Interviewer: The target is an acyltransferase from Bacteroidales: MGKNTVINFGCYLDNRRGIYIGNNVGIAHNTKIYTLGHDLNDPKFSTKGAPVYIEDDVFIFSNALVMPGVTVGEGAIVLAGSVVTKNVEPWTIVGGNPAKKIRERNRDIDYKQVYRYWFAL

The starting antibody Fv, numbered sequentially along each chain, is: VH: QVQLVQSGAEVKKPGASVKVSCKASGYTFTGYTINWVRQATGQGLEWMGWIKLNDGLTGYAQKFQGRVTMTRNTSISTAYMELSSLRSEDTAVYYCARDDGNTMTTKLDYWGQGTTVTVSS VL: QSVLTQPPSVSAAPGQKVTISCSGSSSNIGLFPVSWYQQLPGTAPKLLIYDNSKRASGIPDRFSGSKSGTSATLGITGLQTGDEADYYCGTLEAGVTLNVVFGGGTKLTVL

Backbone model:
Amino acid sequence: MGKNTVINFGCYLDNRRGIYIGNNVGIAHNTKIYTLGHDLNDPKFSTKGAPVYIEDDVFIFSNALVMPGVTVGEGAIVLAGSVVTKNVEPWTIVGGNPAKKIRERNRDIDYKQVYRYWFAL
Amino acid sequence: QVQLVQSGAEVKKPGASVKVSCKASGYTFTGYTINWVRQATGQGLEWMGWIKLNDGLTGYAQKFQGRVTMTRNTSISTAYMELSSLRSEDTAVYYCARDDGNTMTTKLDYWGQGTTVTVSS
Amino acid sequence: QSVLTQPPSVSAAPGQKVTISCSGSSSNIGLFPVSWYQQLPGTAPKLLIYDNSKRASGIPDRFSGSKSGTSATLGITGLQTGDEADYYCGTLEAGVTLNVVFGGGTKLTVL
Repeated sequence: MGKNTVINFGCYLDNRRGIYIGNNVGIAHNTKIYTLGHDLNDPKFSTKGAPVYIEDDVFIFSNALVMPGVTVGEGAIVLAGSVVTKNVEPWTIVGGNPAKKIRERNRDIDYKQVYRYWFAL
Repeated sequence: QVQLVQSGAEVKKPGASVKVSCKASGYTFTGYTINWVRQATGQGLEWMGWIKLNDGLTGYAQKFQGRVTMTRNTSISTAYMELSSLRSEDTAVYYCARDDGNTMTTKLDYWGQGTTVTVSS
Repeated sequence: QSVLTQPPSVSAAPGQKVTISCSGSSSNIGLFPVSWYQQLPGTAPKLLIYDNSKRASGIPDRFSGSKSGTSATLGITGLQTGDEADYYCGTLEAGVTLNVVFGGGTKLTVL
């Protein structure tokens, strides 16, 4: 877990296949990250897993779900209640179930100031 | 040269619906997002929602969720906002405004002239 | 009940300067760039400032903007009677969806 990274109450981190979190990351309340699940194409429902990467300067809002094998790219924002089933491009905002790209994020934002106010959520 | 021209004033009774149009010219319509913003007499700006013009994805303010529908017709470069179950409190000037849906800039650079909707019994 | 807080009014004499504040939170101004809009009486709003400090096309340099933390400021120098208008700050807000949010507006009077 990198510098200036904050994980709030009620988060579930399934680290059985690895969760790798970069610098300046915020993960809000009740967000769940899974690295293991069941293969829906296997009639025996065998387990299938892959690591999750949360890159630098990512913000994940409350009650999100991040599925196995996902990389959330540098500078991305995941809106509250989103279900992230595919990789998130760097410097984008995604939302919904399944999460879809809504907008790109301005790379020039001063993230040190943002982290100062994170706990006021 | 960029221009957004809205439909004319409407007078409605409570319980009815209104559909306001916003015709764009002077730019590539599908490259942008249209926001709808209303303003009651003597009041501030109230954002209602946005529609991405390339794919029709919408985001609505919670206050209007369930009463507002935003659509577009790309063949005639026109966006629409429909508000149902009208109340006297919906009396306002309704604006469309262009936004670059590819960046995180709140840059509403061109606005329509406004459409006055009056809801009276 | 605007999400962003602005003073309801400000005033100054022609030729003087004013500032207009806009106070928000970590889910809006703290994450996203601020824009400013001028609304002359009876007209649609007009973009003045975007990306915190960049002037829109055709806006004179006596209009300026800045952002610090969860607050933003519009500065106007060399006040003219034609500057009498309502001024709004705007930004994005992250939540369940991505909202556009505005301040309540500031009425500028040039005395």

Designer: All structures and binding outcomes here are computed predictions, not measurements.

Interviewer: Does heavy-chain L57D/light-chain L98Y strengthen the hold on the target?

Designer: No, predicted binding gets far weaker. Light-chain L98 rests against target L79, I93 and R103, while heavy-chain L57 grazes target K101 and I102. The variant has no reliable pose. Tyrosine may crowd that largely hydrophobic patch, but either change could be responsible.

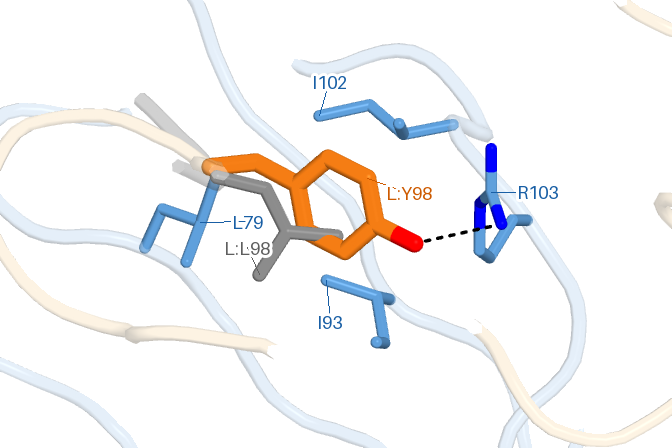
Light-chain L98Y by target L79, I93, I102 and R103, with the old side chain gray, the new orange and the target's residues blue. Dashes in these pictures mark polar contacts in a single prediction; the text counts only contacts that most of the models share.

Interviewer: Is binding worse or better with heavy-chain G101F/light-chain P33H?

Designer: Better, by prediction, so this becomes the template. The proline lay against target N106 and I109; histidine keeps the N106 contact and adds a hydrogen bond to it. The phenylalanine only skims target I102, R103 and E104, and heavy-chain K52 loses its bond to target I102. Neither change can be credited alone.

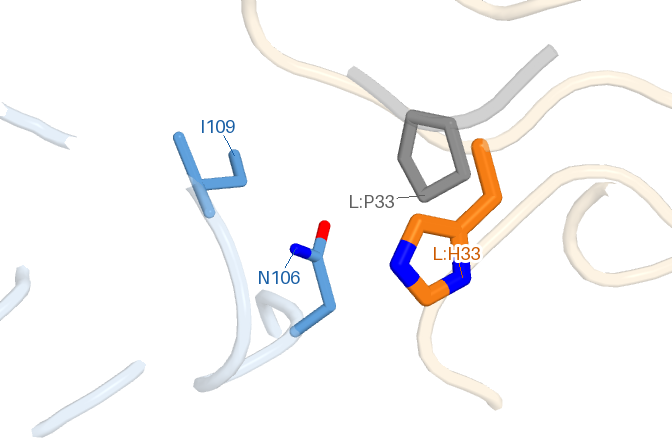
Light-chain P33H beside target N106 and I109.

Interviewer: What's the binding verdict on light-chain S27R/G30P?

Designer: Indifferent: no real predicted change, so the template stays. Arginine reaches target L121, where serine had no steady contact, and proline settles against target V114 and Y117, where glycine only brushed V114. The extra contacts bring no evident gain.

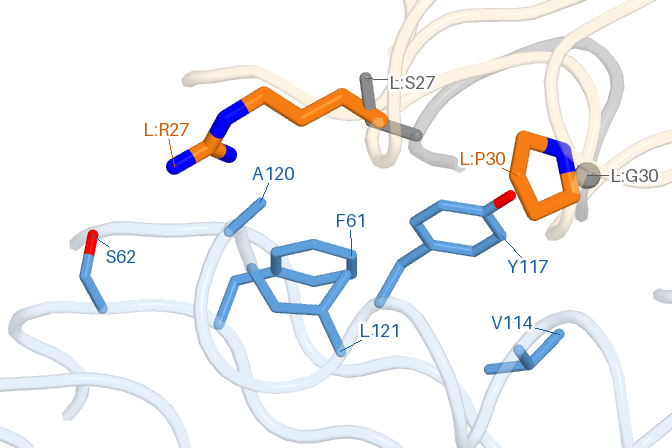
Light-chain S27R/G30P near target V114, Y117 and L121.

Interviewer: Is heavy-chain F101E/light-chain L31G predicted to be the better binder?

Designer: No, predicted comparable, and it isn't kept. Glutamate skims the same residues as phenylalanine. Glycine gives up leucine's contacts with target F59 and F61, but light-chain S26 and F32 gain contacts with target W118, which may compensate.

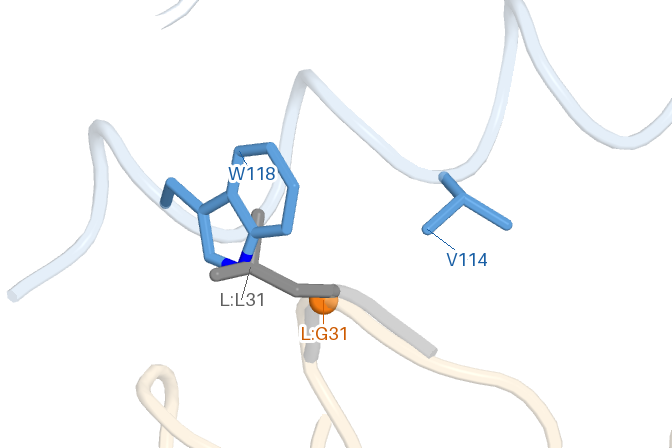
Light-chain L31G near target V114 and W118, with the old binder overlaid on the new pose.

Interviewer: Does light-chain S26I/A94K tighten the hold?

Designer: No, modelled binding gets much weaker, with no dependable pose. In the template, the serine lies against target Y117 and the alanine against target F61. A long, charged lysine may fit poorly beside that aromatic ring, though the bulkier isoleucine could also matter.

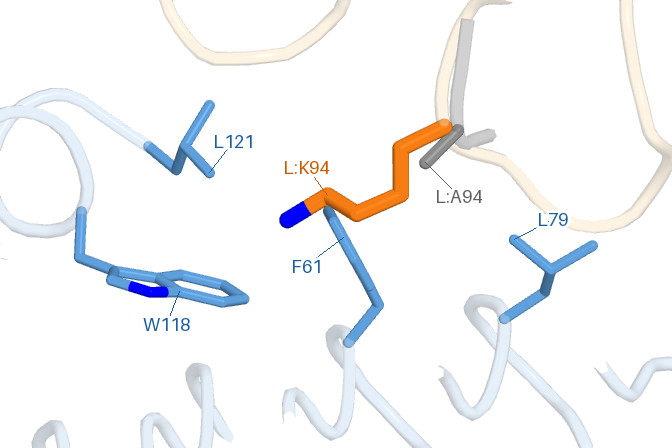
Light-chain A94K, overlaid on the template's pose, near target F61, L79, W118 and L121.

Interviewer: Does binding get worse or better with light-chain H33F/L98Y?

Designer: Far worse, the prediction says, and the pose is again uncertain. Phenylalanine cannot make histidine's hydrogen bond to target N106, and the leucine was nestled against target I93, I102 and R103. A second setback involving L98Y casts suspicion on the tyrosine, without isolating it.

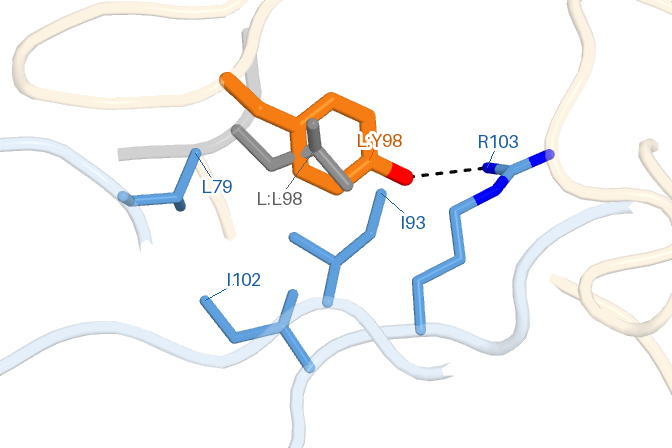
Light-chain L98Y among target L79, I93, I102 and R103.

Interviewer: What's the verdict on heavy-chain M104D/light-chain H33P?

Designer: Favorable: stronger predicted binding, and a new template. Methionine lay along target E104, R105 and N106. Aspartate hydrogen-bonds to both the backbone and side chain of N106, while its own backbone pairs with that of E104. The restored proline gives up histidine's bond to N106, but heavy-chain T103 gains one. This polar stretch plausibly suits a short hydrogen-bond acceptor.

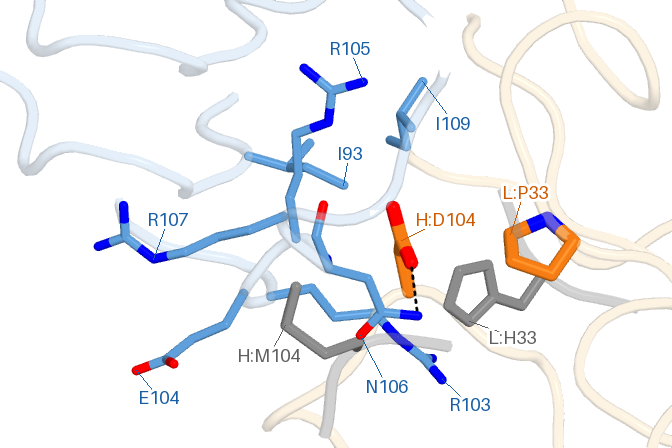
Heavy-chain M104D/light-chain H33P around target E104, R105 and N106.

Interviewer: Is light-chain S26N/L92I expected to bind better?

Designer: No, predicted far worse. Serine hydrogen-bonded to the backbone of target Y117; asparagine touches Y117 and W118 without that bond. Isoleucine meets target R103 as leucine did. Heavy-chain T103 and D104 each lose a bond to target N106, suggesting a shift across the interface.

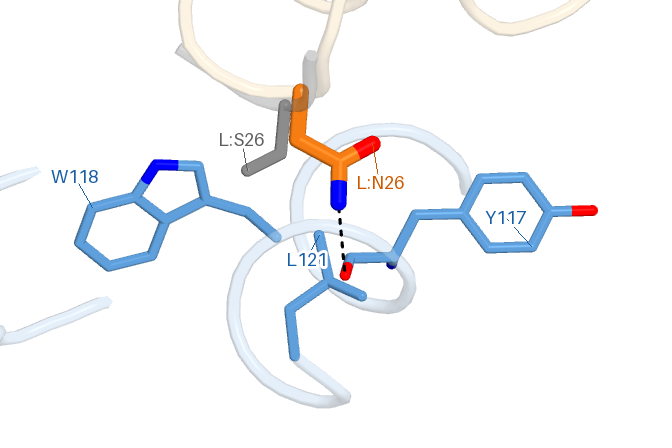
Light-chain S26N beside target Y117, W118 and L121.

Interviewer: Does heavy-chain T33L/light-chain S27T strengthen binding?

Designer: Yes, it strengthens predicted binding, and both changes enter the template. Neither old residue had a steady contact. Threonine, with its extra methyl group, now leans on target L121, while leucine just reaches target R103. Heavy-chain K52 also regains its bond to the backbone of target I102. Any of these could contribute.

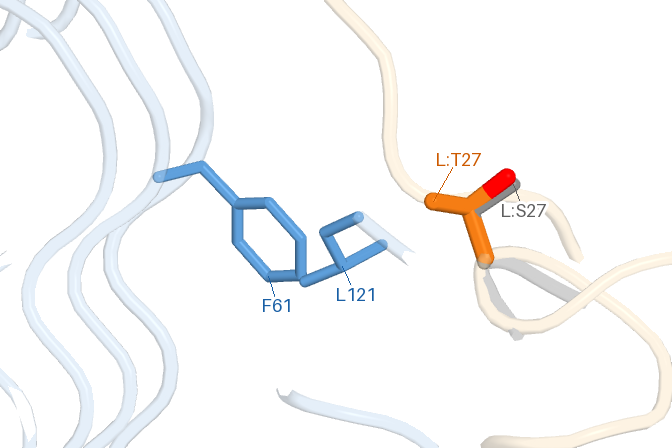
Light-chain S27T near target F61 and L121.

Interviewer: Is binding worse or better with heavy-chain N102D/light-chain L98R?

Designer: Much worse, as modelled, with no trustworthy pose. The asparagine hardly met target E104, whereas the leucine contacted target L79, I93, I102 and R103. Arginine would put a positive charge among hydrophobic residues and beside another arginine, a plausible penalty, though aspartate might also repel E104.

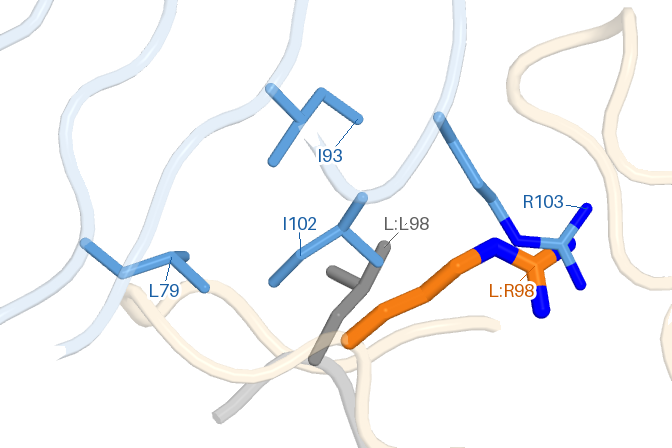
Light-chain L98R, overlaid on the template's pose, among target L79, I93, I102 and R103.

Interviewer: What's the binding verdict on light-chain T27Q/G95D?

Designer: Indifferent: computed binding stays about level, so the template stands. Glutamine loses threonine's contact with target L121 and only brushes target F61. Aspartate forms a backbone-to-backbone hydrogen bond with target A80, which glycine merely grazed. Loss and gain may cancel.

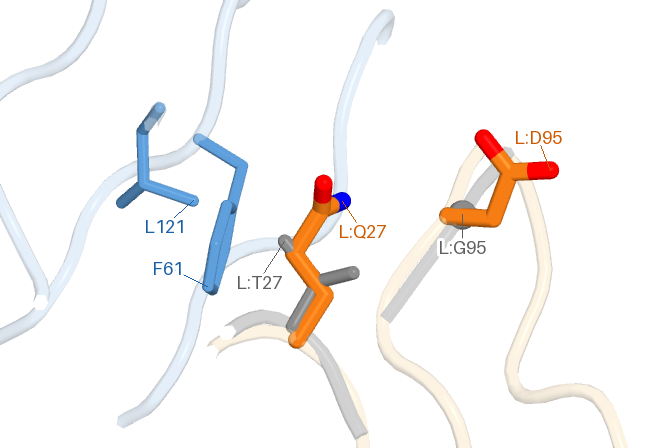
Light-chain T27Q/G95D with target F61 and L121.

Interviewer: Is light-chain F32H/G95L predicted to be the better binder?

Designer: No, predicted much worse. Phenylalanine sat against target I77 and I93, which the more polar histidine scarcely reaches, and two heavy-chain bonds to target N106 disappear. Leucine makes the same backbone bond to target A80 as the tolerated aspartate, so lost hydrophobic packing is a reasonable suspect, although leucine's bulk isn't cleared.

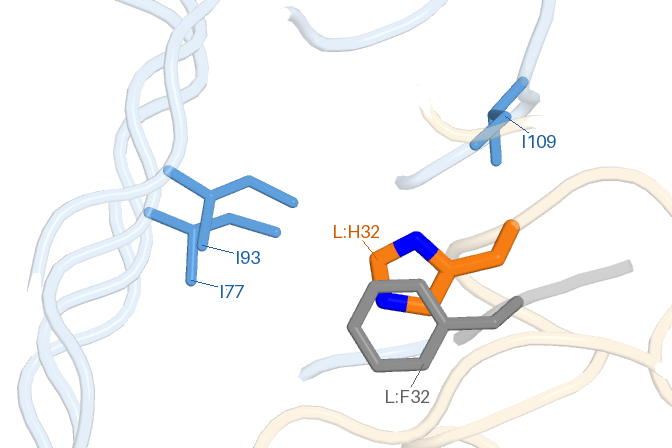
Light-chain F32H beside target I77, I93 and I109.

Interviewer: Does heavy-chain W50L/light-chain D51R strengthen the hold?

Designer: No, predicted binding drops sharply. Tryptophan covered target I102, leucine makes no lasting contact, and heavy-chain K52 loses its bonds to the backbone of target K101 and I102. Arginine hydrogen-bonds to target N106, which aspartate only brushed, but that apparently cannot compensate.

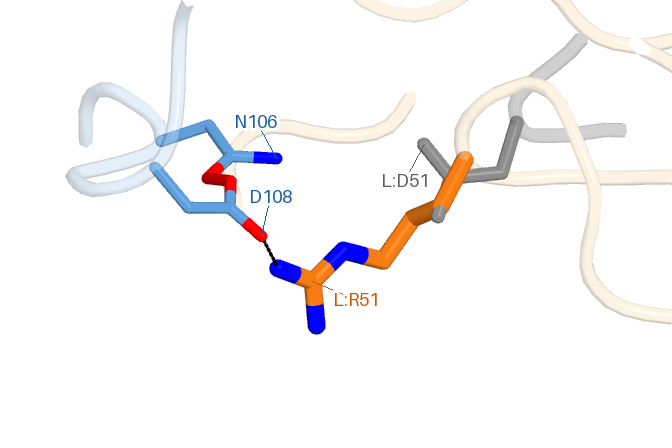
Light-chain D51R near target N106 and D108.

Interviewer: Does binding get worse or better with light-chain L31F/L92K?

Designer: Far worse, by prediction. Phenylalanine extends leucine's contact with target F61 to F59, I77, Y115 and W118. Lysine, however, replaces a neutral contact with target R103 by a like charge, and heavy-chain K52 and T103 lose bonds to target I102 and N106, respectively. Repulsion may outweigh the added packing.

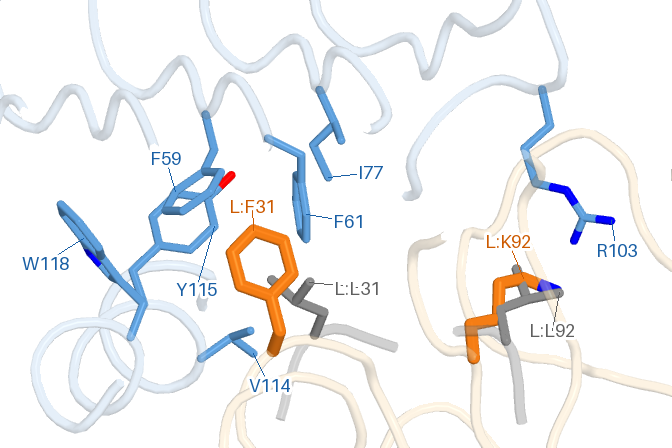
Light-chain L31F/L92K with target F59, F61, R103 and W118.

Interviewer: Which design comes out best overall?

Designer: The one carrying heavy-chain T33L/G101F/M104D and light-chain S27T, predicted to bind far better than the start: VH: QVQLVQSGAEVKKPGASVKVSCKASGYTFTGYLINWVRQATGQGLEWMGWIKLNDGLTGYAQKFQGRVTMTRNTSISTAYMELSSLRSEDTAVYYCARDDFNTDTTKLDYWGQGTTVTVSS VL: QSVLTQPPSVSAAPGQKVTISCSGSSTNIGLFPVSWYQQLPGTAPKLLIYDNSKRASGIPDRFSGSKSGTSATLGITGLQTGDEADYYCGTLEAGVTLNVVFGGGTKLTVL

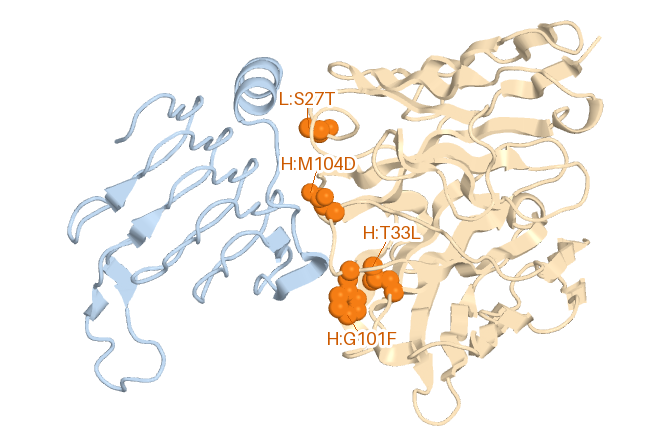
The final complex, with the target pale blue, the binder pale orange and side chains differing from the start as orange spheres.

Interviewer: What does this target want from a binder?

Designer: The predictions favor mostly polar partners along target K101 to N106: heavy-chain K52 bonding to the backbone, D99 forming a salt bridge with target R103, and T103 and D104 bonding to target N106. A large aromatic, heavy-chain W50, covers target I102.

On the light chain, they favor hydrophobic F32 and L98 against the target's I77, L79 and I93 patch, and small side chains at S26, T27 and A94 against target Y117, L121 and F61, respectively.

Since the changes come in pairs, the warnings are inferences: avoid tyrosine or arginine at light-chain 98, lysine at light-chain 92 or 94, larger residues at light-chain 26, histidine at light-chain 32, and shrinking heavy-chain W50.